Editing a minibinder against a DUF7660 domain-containing protein

The target was a DUF7660 domain-containing protein from Nonomuraea glycinis.

Its sequence, as modelled: MDLVTDTERIVTREDLANFVAALAAAADSPEVDEWENNNLPRFLDGLSGWLYGMRGYFVNQGLNEPEQPSWKLVGEMLAAATLYE

The starting minibinder, 92 residues long: SEEEIEEELEELLKGMPPKLAERVYQLYLDLLYGPQIGEKEAIEALKKIFKEEAGIELSEEEAKELLERIKEIAKKMRRARKKRYREEGAQQ

Modelled complex:
């Protein structure tokens, strides 16, 4: 799966659900070896760290941090959690 | 420390023309904040950046080596920031 392209397609809750299902399938396949955070503790640690630093993600793009996460943002943080060590 | 990691980044960019350094730094920021760009796309971005700003034709291998260096610095910085955030949270 292409995490960058797949997160850009997320608009609805159903889009997010489909993305997460694909992410789960990738985690249960040899593809998971490409993730820096390839087990539950590391994945959750990566997600937590990304959330703490999320303001920088928006500032880097010249954007304000939203008050409420979009479905797309939820997908983006999950994708980042695979690599955010 | 974050300061040591910033020095490592500055050393990597040392000697690059200002516009080249700026664009390489932006790629570092993109990599620092998540998988905004794939490895293949990042390699091609580096080749394009060096050609456009310095007239340098990076080989695939040269671009890959530079990308790996940038990714390692970003990884160190993410780890340092996560540690700091957790220490601050634990003091609450």

All structures and binding effects here were computed rather than measured, and experiments might show something different.

The first design carried the binder edits Leu29→Glu/Tyr33→Asp/Lys82→Arg, and modelling suggested that it lost affinity for the target. Acids replaced hydrophobic side chains on helix 2, while the helix 4 edit kept a positive charge. Neither this design nor its parent could be placed reliably on the target, so no contacts explained the loss. The starting sequence remained the working design.

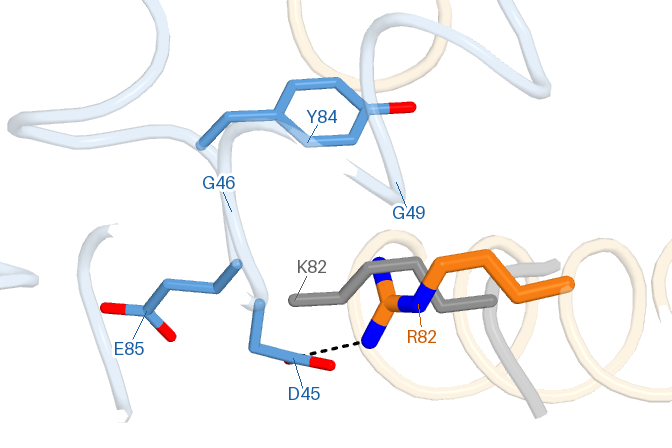
Binder edit Lys82→Arg near target Asp45, Gly49, Tyr84 and Glu85, with the old side chain gray, the new one orange and target residues blue. In every panel, a dashed line is a polar contact in that particular model; some don't hold up in repeat predictions, and the text doesn't count them.

For the Glu41→Arg design, the interface was predicted to bind better. The binder now took up a definite position, with Arg41, on helix 3, just grazing target Val4 and Thr5. So light a touch hardly explained the gain, though swapping a negative charge for a positive one may have suited the target's acidic N-terminal stretch. This became the working design.

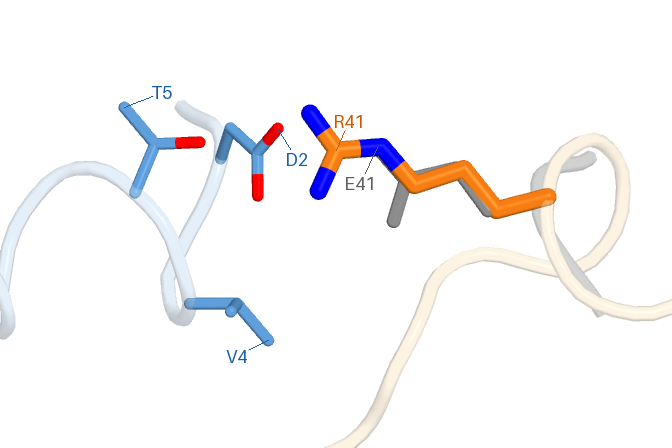
Binder edit Glu41→Arg beside target Asp2, Val4 and Thr5.

Lys75→Glu/Arg86→Lys fell far short of the working design in predicted binding. On helix 4, binder Lys75 had formed a salt bridge with target Glu85, while Arg86 had engaged both the side chain and backbone of target Asp45 and leaned on Tyr52. The edited binder had no dependable placement. An acid facing Glu85 would plausibly be repelled, but the two edits were not tested separately.

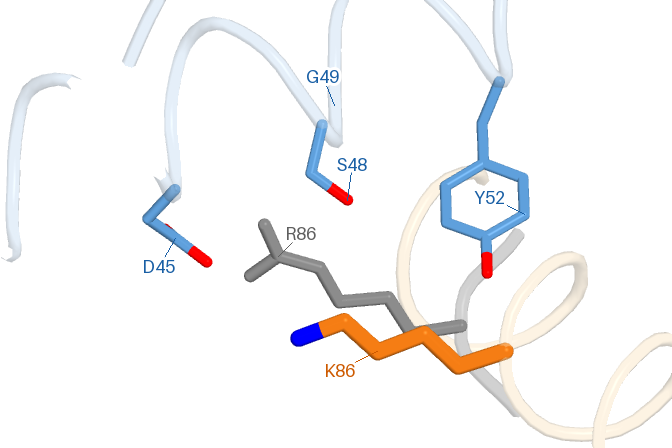
Binder edit Arg86→Lys with target Asp45, Ser48, Gly49 and Tyr52.

Upon Leu29→Phe/Asp30→Glu, the binder lost modelled affinity. Both helix 2 positions had faced target Asn60, with Leu29 brushing it and Asp30 hydrogen bonding to it. With both side chains enlarged, the binding geometry became uncertain. The longer acid may have misplaced the hydrogen bond, or the new ring may have fitted poorly.

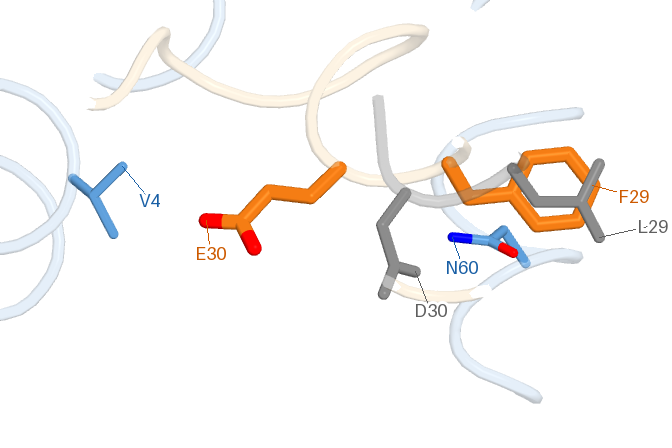
Binder edits Leu29→Phe/Asp30→Glu with target Val4 and Asn60.

For Tyr33→Gln/Lys82→Phe/Arg86→Gln, binding was predicted to be far worse. Binder Tyr33 had rested against target Gly56, Tyr57 and Asn60, with a backbone hydrogen bond to Trp50. Binder Lys82 had paired with target Asp45, as had Arg86, and had also touched Gly49 and bonded to the backbone of Glu85. No convincing complex emerged, probably because an aromatic surface and the charges facing Asp45 were removed together.

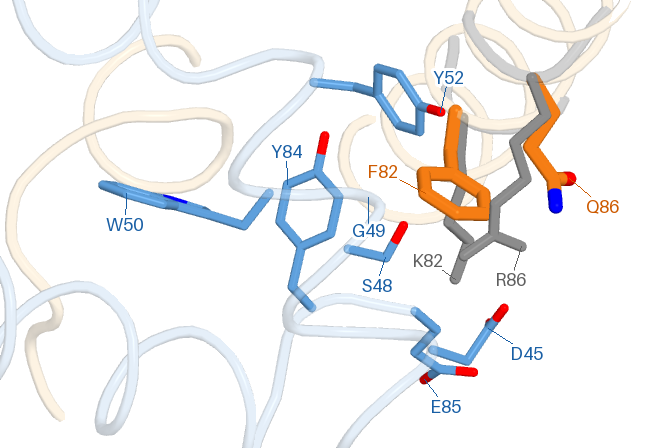
Binder edits Lys82→Phe/Arg86→Gln, overlaid on the earlier design's pose, with target Asp45, Gly49, Tyr52 and Glu85.

Arg86→Tyr alone roughly matched the working design in predicted binding. The tyrosine still lay against target Tyr52 but gave up the salt bridge and hydrogen bond to Asp45, and binder Lys82 stopped packing against target Glu85. Apparently position 86 could do without its charge when an aromatic ring took over. The working design kept its arginine.

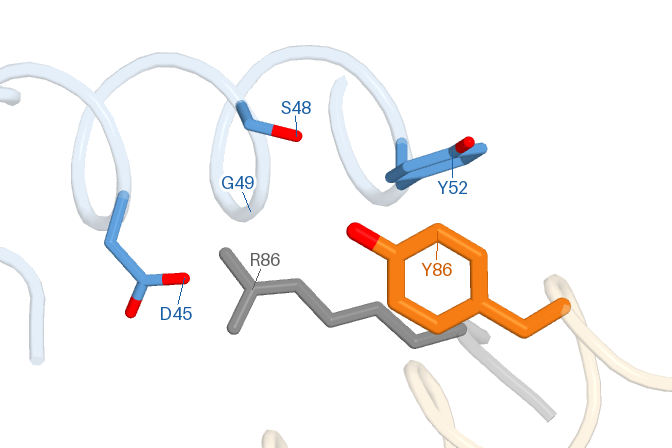
Binder edit Arg86→Tyr with target Asp45, Ser48, Gly49 and Tyr52.

With Asp30→Ala, modelling suggested that the binder lost affinity. Alanine could not accept the hydrogen bond that Asp30 had made with target Asn60, and the binder no longer settled into a clear position. Because this edit came alone, it pointed to a real role for that polar side chain in holding helix 2 in place.

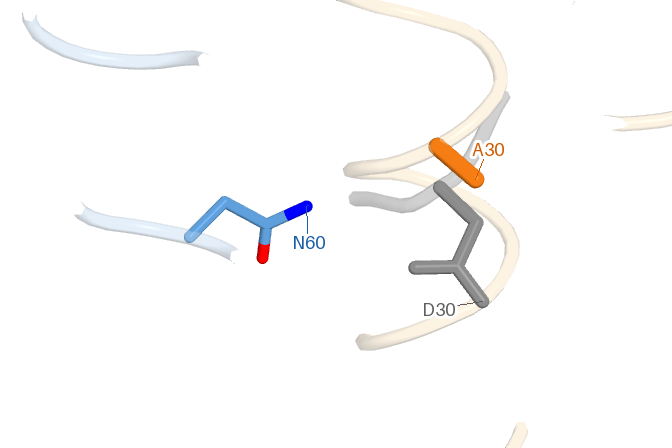
Binder edit Asp30→Ala opposite target Asn60.

The Leu29→Glu/Arg86→Gly design was expected to bind worse. Binder Leu29 had only skimmed target Asn60, whereas Arg86 had held Asp45 and Tyr52, and the new complex was poorly defined. Glycine offers no side chain and tends to loosen a helix, which made it a likely contributor, although the added acid could also have mattered.

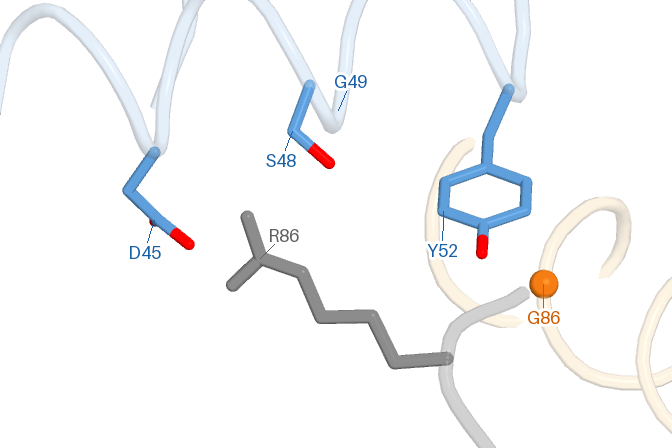
Binder edit Arg86→Gly with target Asp45, Ser48, Gly49 and Tyr52.

Tyr33→Thr/Lys75→His underperformed the working design in the predictions. Threonine is much smaller than the ring that had spanned target Gly56, Tyr57 and Asn60, and histidine, mostly uncharged at neutral pH, is a weak stand-in for lysine opposite target Glu85. Either could have been responsible, and there was no trustworthy arrangement to inspect.

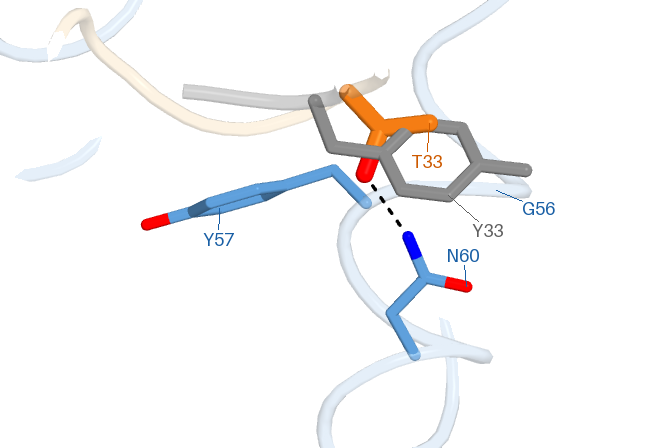
Binder edit Tyr33→Thr with target Gly56, Tyr57 and Asn60.

Upon Tyr33→Asp/Arg41→Glu/Lys82→Arg, computed affinity dropped sharply. This design removed the ring facing target Tyr57, undid the favorable edit near Val4 and Thr5, and put a bulkier cation between target Asp45 and Glu85. Its position on the target was unresolved. The reversal at 41 probably contributed, but each edit's share remained unknown.

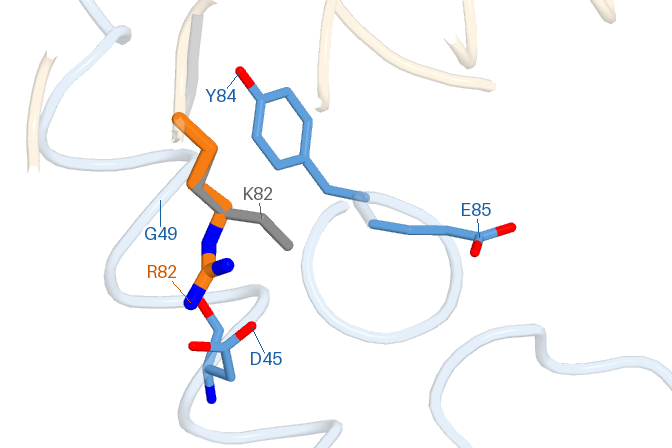
Binder edit Lys82→Arg, overlaid on the earlier design's pose, with target Asp45, Gly49, Tyr84 and Glu85.

For Arg86→Tyr/Gly89→Ala, the interface was predicted to bind better. In place of the arginine's salt bridge, Tyr86 hydrogen bonded to the side chain and backbone of target Asp45 and pressed against both Asp45 and Tyr52. Ala89 also reached Tyr52, where glycine had made no lasting contact. Elsewhere, binder Pro35 met target Glu76, and Lys82 added packing against Asp45. Since the tyrosine alone had been about neutral, the alanine appeared to make the difference in this pairing, perhaps through its methyl contact and a steadier helix 4. Both edits entered the working design.

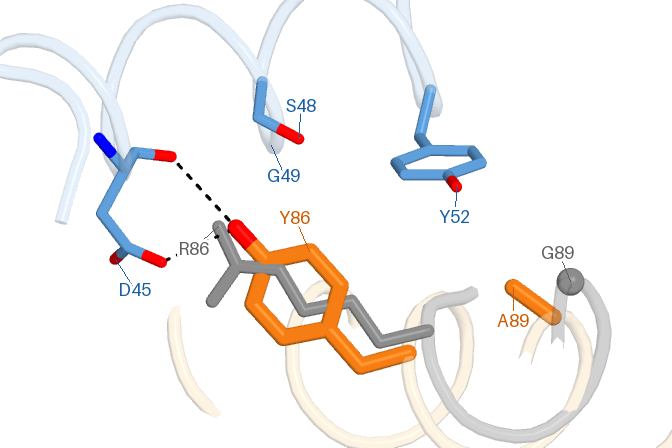
Binder edits Arg86→Tyr/Gly89→Ala with target Asp45, Ser48, Gly49 and Tyr52.

Tyr85→Leu trailed this new working design in predicted binding. Binder Tyr85, on helix 4, had covered target Tyr52 and Gly53, and with leucine the docking became unreliable. A glycine in a target helix leaves a shallow, open patch, which a flat ring probably covered better than a shorter, branched side chain could.

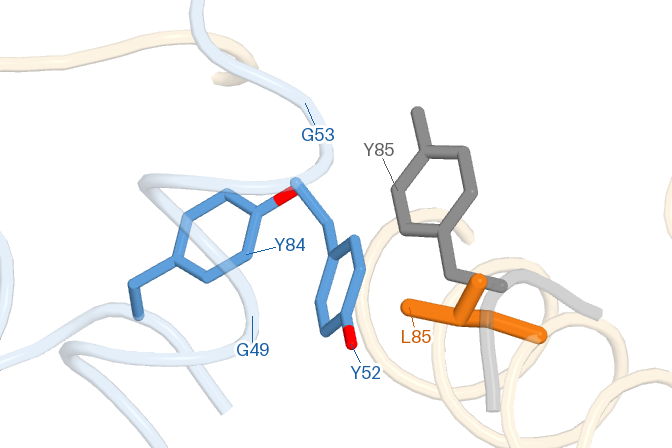
Binder edit Tyr85→Leu with target Gly49, Tyr52, Gly53 and Tyr84.

Modelling suggested that, upon Arg41→Ser/Arg78→Lys, the binder lost affinity. Arg41 had been in glancing contact with target Asp2, Thr5 and Glu8, and Arg78, on helix 4, had lain against target Tyr84. No clear binding mode remained. Serine removed a positive charge near acids, and lysine lacks the flat guanidinium group that sits well on aromatic rings, so either edit might have been costly.

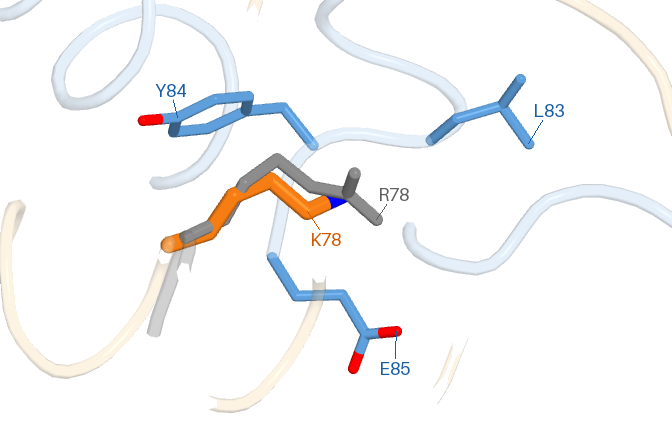
Binder edit Arg78→Lys with target Leu83, Tyr84 and Glu85.

For Gly34→Ala/Glu65→Lys/Arg69→Lys, predicted binding was far better. In the loop after helix 2, Ala34 now packed against target Tyr57, which glycine had scarcely reached. Its neighbors changed partners too: binder Pro35 left target Tyr57 and Glu76 for Leu83 and Tyr84, and binder Gln36 traded Leu83 for Ala79. Positions 65 and 69, on helix 4, made no consistent target contact before or after. A loop reseated by alanine was therefore a natural reading, but the other edits could have acted through charge or helix stability. All three were carried into the working design.

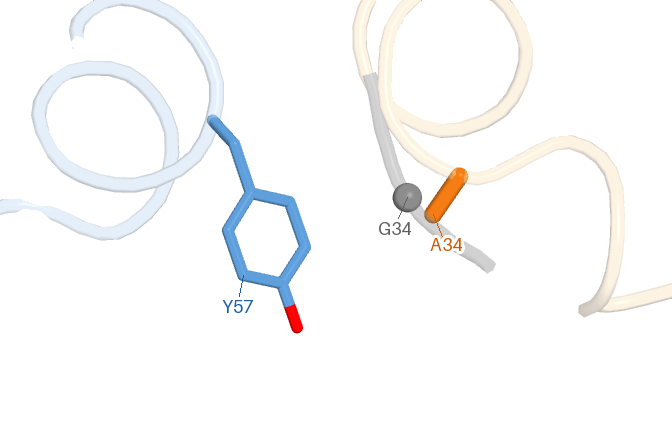
Binder edit Gly34→Ala beside target Tyr57.

Tyr33→Thr, this time alone, fell below the working design in computed affinity. Threonine preserved the backbone hydrogen bond to target Trp50 and still touched Gly56 and Tyr57, but it no longer reached Asn60. That suggested that the length and breadth of tyrosine added something the backbone bond could not supply.

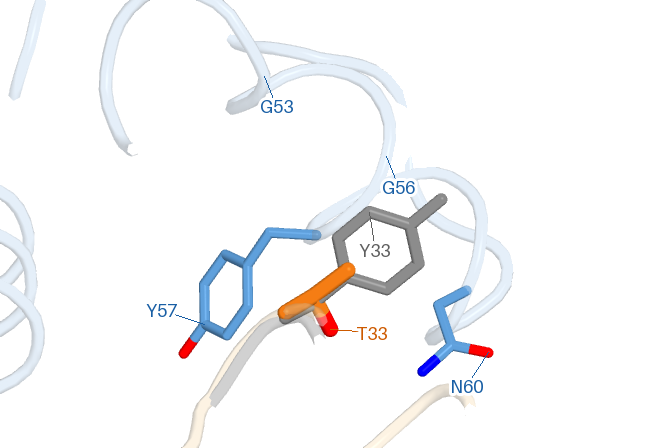
Binder edit Tyr33→Thr with target Gly53, Gly56, Tyr57 and Asn60.

Upon Asp30→Asn/Arg41→Lys/Tyr86→Lys, the binder was predicted to lose affinity. Asn30 retained the hydrogen bond to target Asn60. Arg41 had by now formed a salt bridge with target Asp2, which lysine kept while losing the packing on Val4 and the hydrogen bond to Thr5. Lys86 stayed against target Tyr52 but dropped tyrosine's hydrogen bonds to Asp45 and Ser48. A new bond from binder Arg79 to the backbone of target Glu85 apparently did not compensate, though no single edit could be blamed.

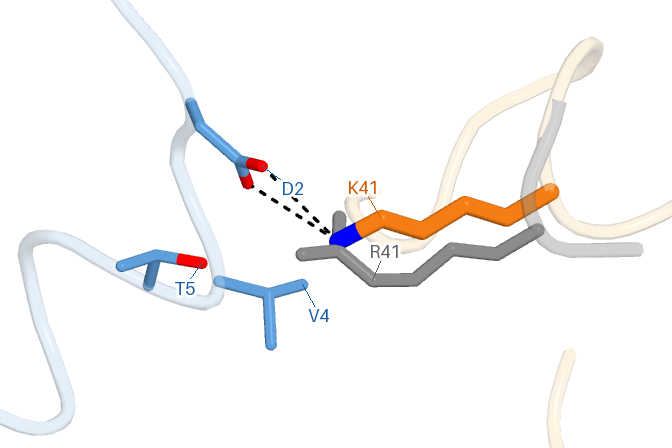
Binder edit Arg41→Lys beside target Asp2, Val4 and Thr5.

The best design overall thus carried Gly34→Ala/Glu41→Arg/Glu65→Lys/Arg69→Lys/Arg86→Tyr/Gly89→Ala. It was predicted to bind far better than the start, through a confidently modelled interface.

Its sequence: SEEEIEEELEELLKGMPPKLAERVYQLYLDLLYAPQIGEKRAIEALKKIFKEEAGIELSEEEAKKLLEKIKEIAKKMRRARKKRYYEEAAQQ

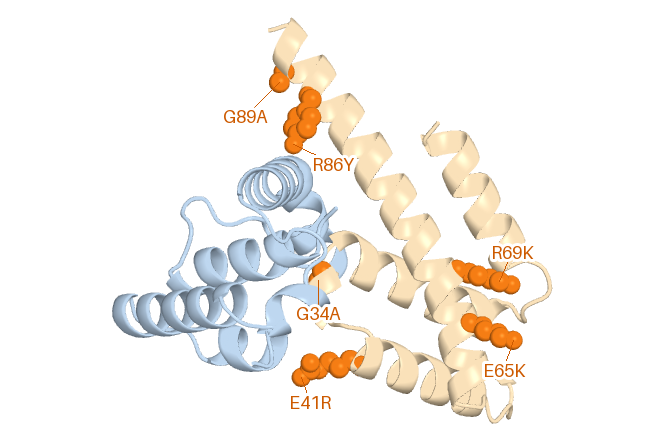
The whole final complex, with the target pale blue, the binder pale orange and side chains that differ from the start as orange spheres.

So what did this target want from a binder? Along binder helix 2 and its loop, the predictions favored hydrogen bonding groups, Gln26 and Asp30, facing target Asn60, with an aromatic Tyr33 and a small Ala34 against Tyr57. Binder Pro35 and Gln36 covered the largely hydrophobic surface of target Leu3, Ala79, Ala80, Leu83 and Tyr84. On helix 3, they favored Arg41, which reached target Asp2, Val4 and Thr5 at once.

Along helix 4, they favored positive side chains: Lys75 and Arg79 for target Glu85, Lys82 for Asp45, and Arg78 against Tyr84. Beyond these, binder Tyr85, Tyr86 and Ala89 gathered around target Tyr52, with Tyr86 also bonding to Asp45 and Ser48. Several of these preferences rested only on modelled contacts or grouped edits. The clearest things to avoid, by prediction, were alanine at 30, smaller nonaromatic replacements at 33 and 85, and an acid at 41. With less certainty, the predictions also argued against removing or reversing the positive charges at 75 and 82.